# Side-chain requirements of a minibinder for a Paenibacillus AMP-binding protein

The target was an AMP-binding protein from Paenibacillus odorifer, possibly a single domain of it. Its site was a largely hydrophobic surface of helices, strands and loops, against which a 64-residue minibinder laid its β-strands. Every structure and outcome described here was computed, and no binding was measured.

Target sequence: MLLYAFNDTAAAYPREATIHGLFEAQVEKTPNAVAVVYEDQQLTYAELNARANQLAWTLREQGVGPDRIVAILTERSLEMVVGVLGILKAGGAYLPIDPSLPAERIRYMLTDSGAEVLLIQPGLDPCGFKGSVLELTERGQA

Starting binder sequence: SDDYYAELYNVLDEDGVYSNVLTYKDDDYPYATFLSIDKQGRLSLSEYDFDTDTYKPLIEPVEQ

Predicted starting complex, target first:
């Protein structure tokens, strides 16, 4: 149970009421506009959508869906946005983990959350995670 | 487990910003991450600190 004013209303929302649905509607309107920028890198709406869709299909193949948690272990990046959006498109729940935390703390969060899939920035330590590990790269997951 | 629970839900604020929120119950990790989209379809990513009641931008929305 969450400590804060979350509630049980996270169940089935109308499709148009989800962030990934609203994002997809915007992709149709402005596919070539820049959607996200971080440092010297950017993605258009069409590019971000394509990457997130590809990730979502991979996640669904790993069994991700409602009530399944996917951890994300990455620094701030465009790939972080791809990861979160891909998890939402797959119907899962994202759990972002700060890579600056001690490895033992990261391991605890991965174990305690029950996450079965970890999206990780290349070069970071998966901290003994026993489930499926997928790398977030600028060209897609490894 | 009953020591950890994540709940995903949508929030629509007064400015029409729609946010998807996940929090993680842990006395030592009082943060939530918000993926948001505004009325212009602009995405952003923010971190909320429950201990200080403050927001930290991670990825800011793109201007025009």
């Amino acid at each position: 149970m969450l400590l804060y004013a979350f509630n049980d209303t996270a169940a089935a929302y109308p499709r148009e009421a989800t962030i990934h649905g609203l994002f997809e509607a915007q992709v149709e309107k402005t596919p070539n506009a820049v959607a996200v920028v971080y440092e010297d890198q950017q993605l258009t709406y069409a590019e971000l959508n394509a990457r997130a869709n590809q990730l979502a299909w991979t996640l669904r193949e790993q069994g991700v869906g409602p009530d399944r948690i996917v951890a994300i272990l990455t620094e701030r990046s465009l790939e972080m946005v791809v990861g979160v959006l891909g998890i939402l498109k797959a119907g899962g729940a994202y759990l972002p983990i700060d890579p600056s935390l001690p490895a033992e703390r990261i391991r605890y969060m991965l174990t305690d959350s029950g996450a079965e899939v970890l999206l990780i920035q290349p070069g970071l330590d998966p901290c003994g995670f026993k489930g499926s590990v997928l790398e977030l790269t600028e060209r897609g997951q490894a | 487990s009953d020591d950890y629970y994540a709940e995903l839900y949508n929030v629509l604020d007064e400015d029409g910003v729609y946010s998807n929120v996940l929090t993680y119950k842990d006395d030592d990790y009082p943060y939530a991450t918000f993926l948001s989209i505004d009325k212009q379809g602009r995405l952003s990513l923010s971190e909320y600190d429950f201990d200080t009641d403050t927001y930290k931008p991670l990825i800011e929305p793109v201007e025009q």

Substitutions refer to the binder. Each variant was built on and compared with the current lead, initially the starting design.

## Variant 1

Tyr18Val + Pro57Val was predicted to boost binding and became the current lead. In strand 2, Tyr18 had rested on target Ala17, Ile19 and Leu22. The pose shifted, and Val18 packed on target Tyr13 and formed backbone hydrogen bonds with Ala17 and Ile19, while binder Val17 took over the packing on Ile19 and Leu22. Val57 lost the proline's backbone hydrogen bond to target Arg76. Valine favors strands, which may have helped at either position.

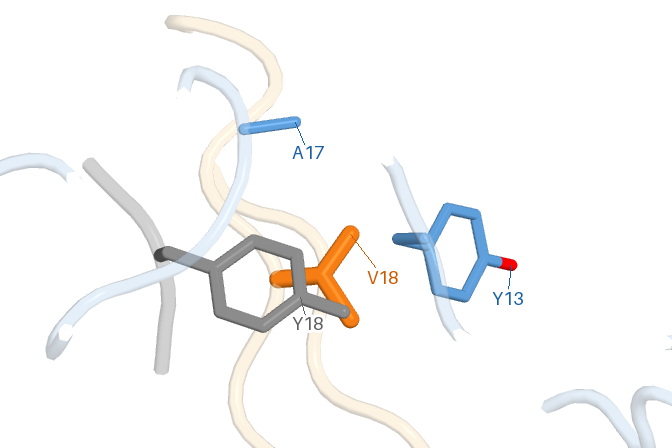
Tyr18Val near target Tyr13 and Ala17, with the old binder laid onto the new pose, the old side chain gray, the new one orange and target residues blue. Only one of the repeated predictions is pictured each time, with dashes for its possible hydrogen bonds; some don't hold up in repeat predictions, and the text doesn't count them.

## Variant 2

Asp13Glu + Tyr29Glu left predicted binding essentially unchanged, and the lead was kept. Position 13 had scarcely reached the target, and Glu29 lay against target Leu101 as the tyrosine had. This binder loop apparently did not need an aromatic ring.

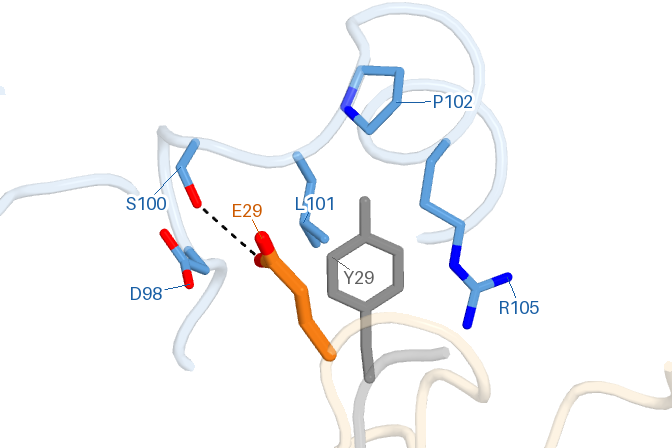
Tyr29Glu beside target Leu101, Pro102 and Arg105.

## Variant 3

Ala6Leu + Leu8Val + Leu22Phe was disfavored by the calculation. Binder Leu22 had packed on target Ile69, Leu95 and Ser113 and hydrogen-bonded to the Tyr94 backbone, whereas Phe22 only grazed residues 94 to 96. Neither Leu6 nor Val8 made a lasting contact. The ring was probably too bulky for the space leucine had filled.

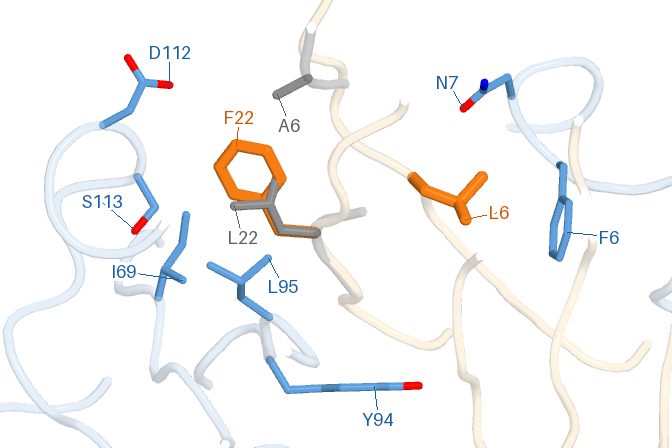
Leu22Phe and Ala6Leu near target Ile69, Tyr94, Leu95 and Ser113.

## Variant 4

Val18Tyr + Tyr55Ile was predicted to bind about as well as the lead, which stayed in place. The restored Tyr18 exchanged valine's backbone hydrogen bonds for packing on target Pro14, Ala17 and Leu22, while Ile55 lost a contact with target Met1. Valine was therefore seemingly not essential at position 18.

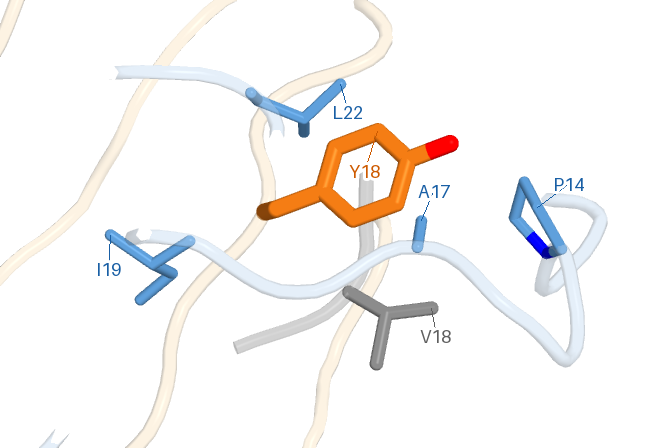
Val18Tyr with target Pro14, Ala17, Ile19 and Leu22.

## Variant 5

Tyr4Ile + Asn20Phe + Ile59Pro was predicted to diminish binding. Ile4 gave up the tyrosine's packing on target Arg105 and Tyr108, and Phe20 lost the asparagine's backbone hydrogen bonding with target Tyr94. Pro59 kept target Tyr38 and reached Glu39 but left Arg76, and the pose moved. Proline suits strands poorly, although any of these losses could have been responsible.

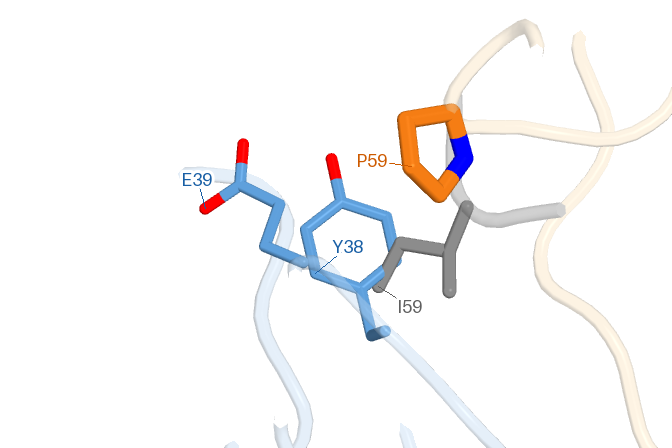
Ile59Pro next to target Tyr38 and Glu39.

## Variant 6

Val18Phe + Gln40Glu + Leu43Glu was predicted to bind far worse. In an altered pose, Phe18 found no stable contact, and position 40 remained peripheral. Glu43, in strand 4, still lay on target Phe23. A carboxylate is costly to bury against a nonpolar ring, making it a plausible cause, though not an isolated one.

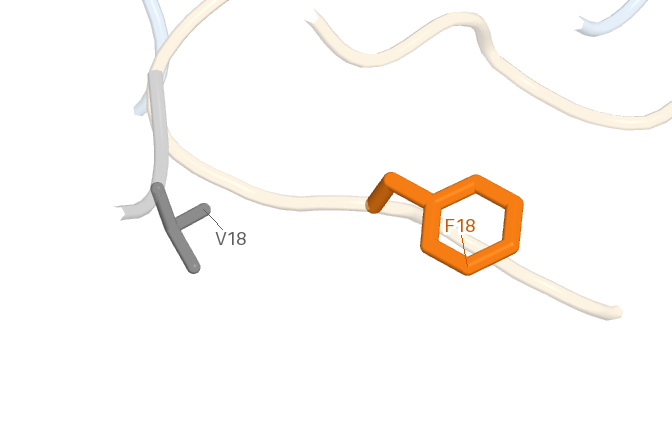
Val18Phe, with no target residue close enough to be drawn.

## Variant 7

The calculation strongly disfavored Asp26Gln + Leu45Thr. Neutral Gln26 lost the salt bridge that the binder loop had made with target Arg105. Thr45 still met target Met80, but offered a smaller, more polar side chain, and the pose shifted. Lost charge pairing and poorer hydrophobic cover may both have contributed.

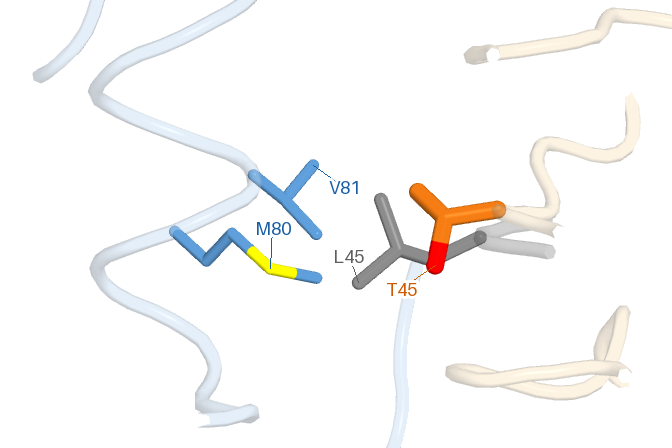
Leu45Thr against target Met80 and Val81.

## Variant 8

Val21Lys + Ser36Ala was predicted to bind worse. Val21 had packed on target Tyr94 and Pro96, but Lys21 held no steady contact, and position 36 stayed marginal. As the binder moved, its Leu22 lost target Ile69 and the backbone bond to Tyr94. A new salt bridge from binder Lys25 to target Asp112 apparently failed to compensate for the disruption of strand 2.

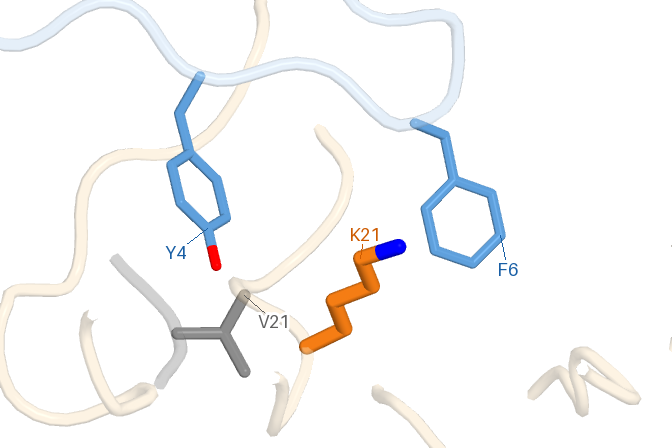
Val21Lys near target Tyr4 and Phe6.

## Variant 9

Tyr4Arg + Val18Leu + Tyr29Ile was also predicted to diminish binding. Leu18 packed broadly on target Tyr13, Ala17, Thr18, Ile19 and Leu22 in a shifted pose, but lacked valine's backbone bonds. Ile29 moved from target Leu101 to Met109. Arg4 lost target Arg105 and Tyr108, perhaps through repulsion between the arginines. Broader packing at one position had not ensured a better prediction.

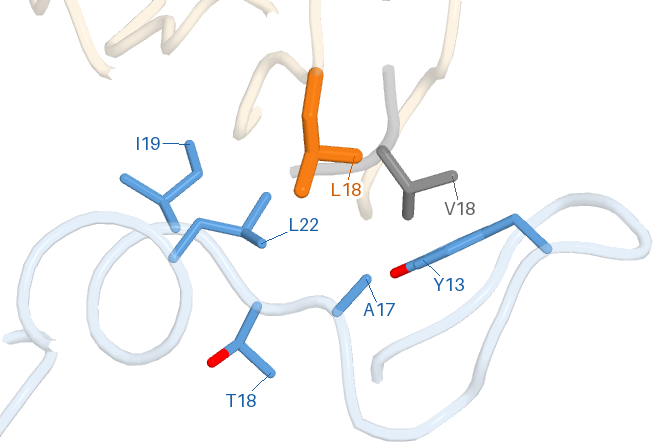
Val18Leu among target Tyr13, Ala17, Thr18, Ile19 and Leu22.

## Variant 10

Arg42Trp + Leu43Gln + Val57Ala was predicted to bind far worse, and no reliable pose emerged. New contacts therefore could not be assessed. Of the original residues, only Leu43 had packed firmly, on target Phe23, so a polar replacement there was again the likeliest cause.

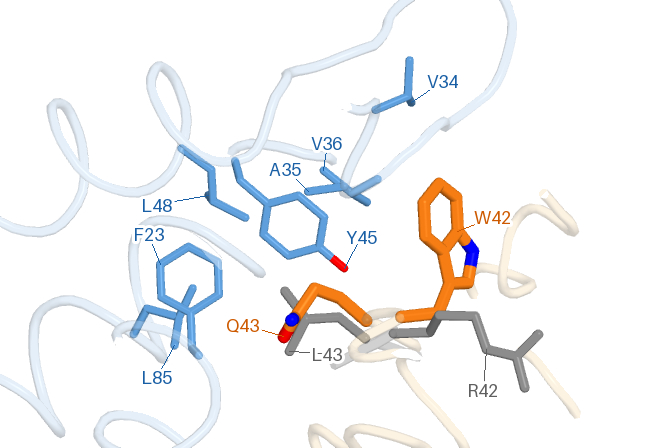
Leu43Gln and Arg42Trp near target Phe23, Val36 and Tyr45.

## Variant 11

Val18Leu + Tyr29Asp + Tyr48Lys was disfavored by the calculation. Asp29 traded packing on target Leu101 for a salt bridge with Arg105, and position 48 remained out of contact. Leu18 packed on target Thr18 and Ile19, without valine's Tyr13 contact or backbone bonds. Those losses may have outweighed the new charge pair.

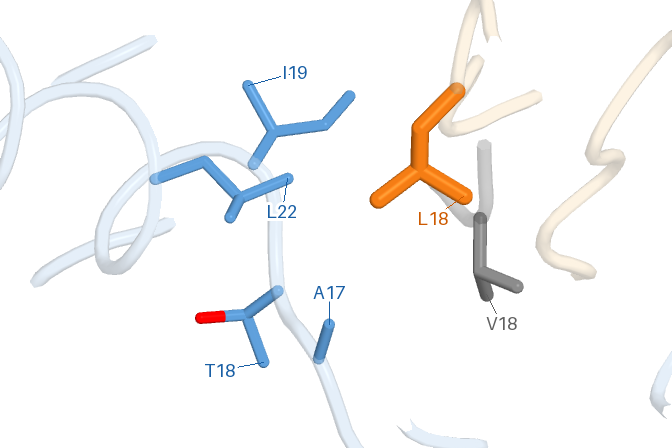
Val18Leu beside target Ala17, Thr18, Ile19 and Leu22.

## Variant 12

Gly16Asn + Leu22Phe + Gln64His was predicted to diminish binding. Phe22 now packed on target Tyr94, Leu95 and Pro96, but again missed Ile69, Ser113 and the backbone bond to Tyr94. His64 lost a hydrogen bond to the backbone of target Val34, and Asn16 had no lasting partner. The repetition strengthened the inference that binder position 22 preferred leucine.

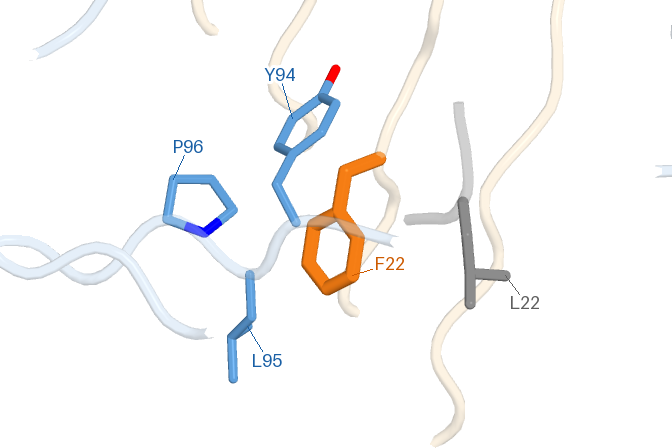
Leu22Phe over target Tyr94, Leu95 and Pro96.

## Variant 13

Glu14Ala + Leu43Tyr + Leu58Gln was strongly disfavored by the calculation, which could not place the binder with confidence. Glu14 had been out of contact, whereas Leu43 had packed on target Phe23, and Leu58 had packed on and hydrogen-bonded to target Arg76. Tyrosine may have been too large or too polar for position 43, although Gln58 could have contributed.

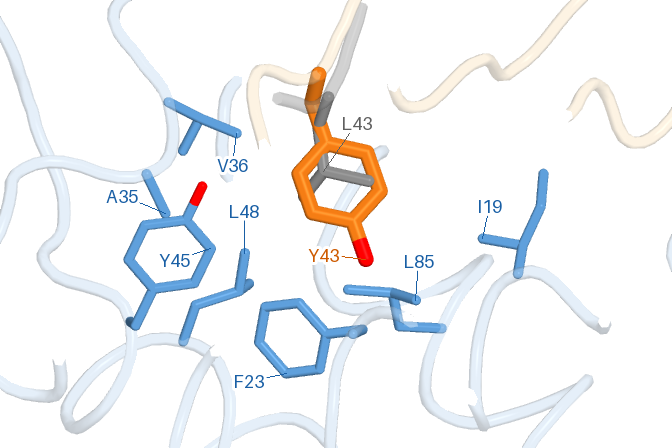
Leu43Tyr near target Phe23, Val36, Tyr45 and Leu48.

## Variant 14

Phe34Arg + Gln40Met + Tyr55Met made little difference to predicted binding and was not carried forward. Before and after substitution, positions 34 and 40 only brushed target Tyr94 and Gln26, respectively. Met55 lost target Met1, and the pose shifted. These peripheral positions seemed tolerant of quite different chemistry.

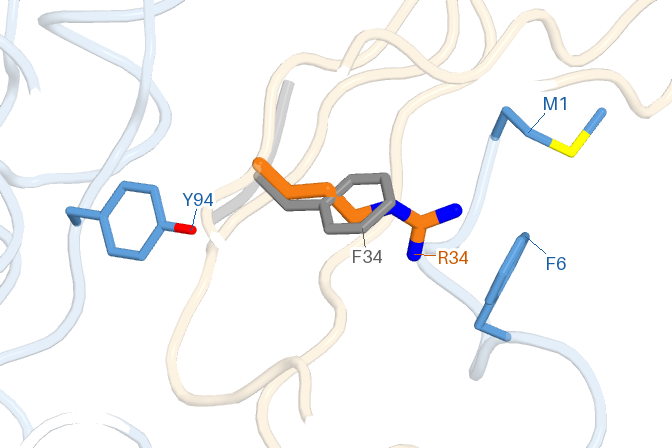
Phe34Arg near target Met1, Phe6 and Tyr94.

## Variant 15

Leu12Val + Val18Phe + Ile59Phe was predicted to bind better and became the current lead. In strand 5, Phe59 retained isoleucine's contacts with target Tyr38 and Arg76 and added Val36, Ser77 and Val81. With the pose shifted, Val12 packed on target Tyr13, while Phe18 spread over Tyr13, Ala17, Thr18, Ile19 and Leu22 in place of valine's backbone bonds.

Wider nonpolar burial probably helped, but no substitution could be credited alone. Phe18 had also appeared in variant 6, which suggested that its companions had caused that predicted loss.

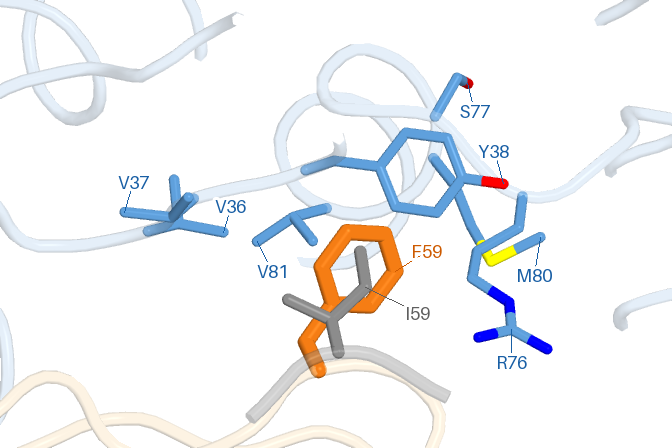
Ile59Phe among target Val36, Tyr38, Arg76, Ser77 and Val81.

## Variant 16

Asn20Trp + Thr33Tyr + Phe59Trp was predicted to diminish binding sharply, leaving no dependable pose. Asn20 had hydrogen-bonded to target Tyr94 and packed on Ile19 and Leu88, Thr33 had rested on target Tyr94 and Pro96, and Phe59 had lain in the patch around target Tyr38. Enlarging all three probably overcrowded the interface.

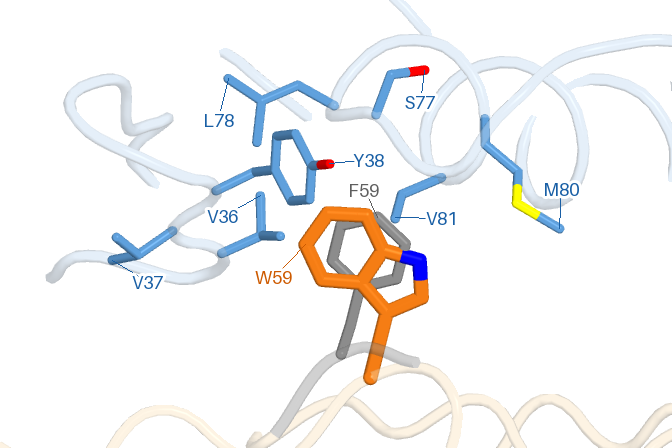
Phe59Trp near target Val36, Tyr38, Met80 and Val81.

## Variant 17

Thr23Val + Phe34Tyr + Leu35Gln was predicted to bind worse. Positions 23 and 34 made little or no contact in either form. In strand 3, Leu35 had packed on target Ile19, Val84 and Leu85, of which Gln35 kept only Val84. An amide facing this aliphatic cluster was the most likely liability.

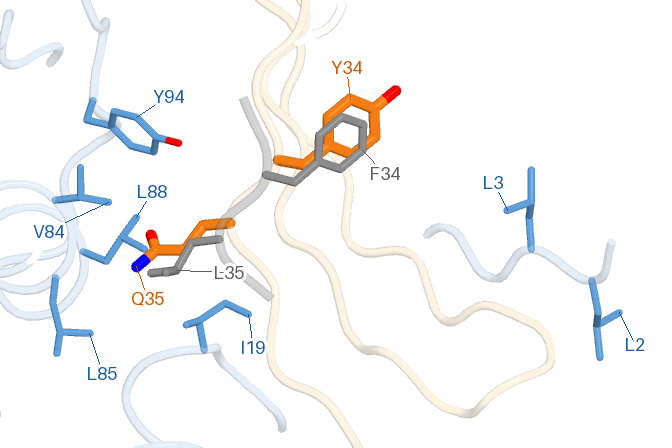
Leu35Gln and Phe34Tyr with target Ile19, Val84, Leu85 and Tyr94.

## Variant 18

Asp2Lys + Ala6Ile + Asp51Asn was favored by the calculation and became the current lead. Ala6, in strand 1, had made no steady contact, but Ile6 packed on target Ile69, Leu95 and Ser113, the patch once held by binder Leu22. Positions 2 and 51 stayed out of contact. The new packing was the most direct explanation, although the altered charge could have mattered. Leu6 had not engaged this patch in variant 3, so side-chain shape or the surrounding pose probably mattered too.

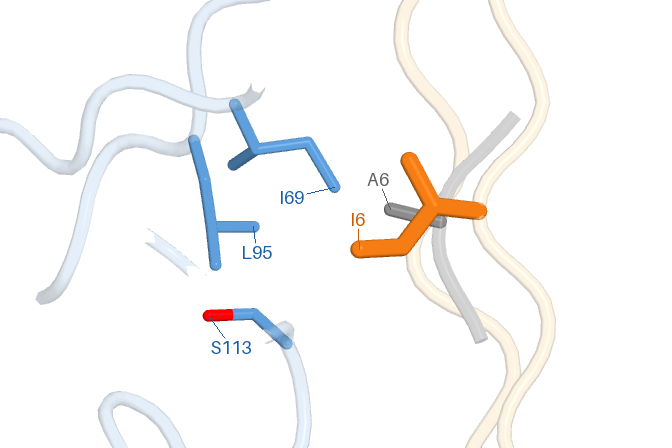
Ala6Ile against target Ile69, Leu95 and Ser113.

## The final design and the preferences of the target

Variant 18 was the best design overall, with a confidently modelled interface, and was predicted to bind far better than the start. It carried Asp2Lys + Ala6Ile + Leu12Val + Tyr18Phe + Asp51Asn + Pro57Val + Ile59Phe.

Final binder sequence: SKDYYIELYNVVDEDGVFSNVLTYKDDDYPYATFLSIDKQGRLSLSEYDFNTDTYKVLFEPVEQ

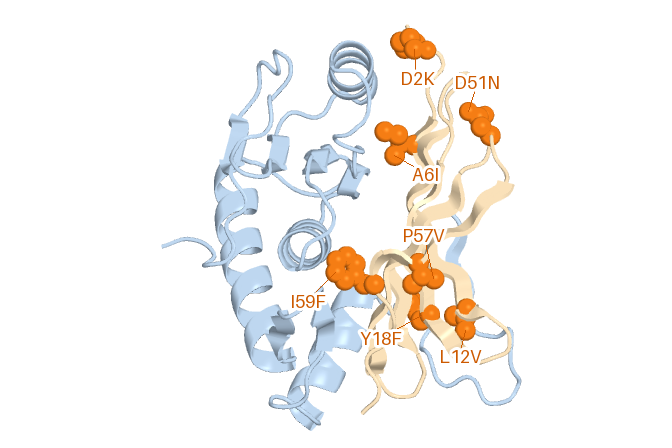
The final complex, with the target pale blue, the binder pale orange and side chains that differ from the start as orange spheres.

Because substitutions were always combined, preferences at single positions remained inferences. The predictions favored closely fitted hydrophobic side chains on the binder's strands. Aliphatic residues suited the central surface: Ile6 and Leu22 around target Leu95, Leu35 and Ile37 on target Ile19 and its neighbors, Leu43 on target Phe23, and Leu45 on target Met80. Phenylalanine was accommodated at position 18, between target Tyr13 and Leu22, and at position 59, by target Tyr38 and Val81, though position 18 also accepted valine or tyrosine. The favored designs kept compact Asn20 and Thr33 against target Tyr94, and acidic Asp26 opposite target Arg105.

The predictions argued against polar or charged residues at binder positions 21, 35, 43 and 45, and against neutralizing Asp26. They also disfavored variants with aromatic rings at positions 20, 22, 33 or 43, or with proline or tryptophan at 59. Peripheral positions such as 13, 34, 40 and 55 offered the most freedom.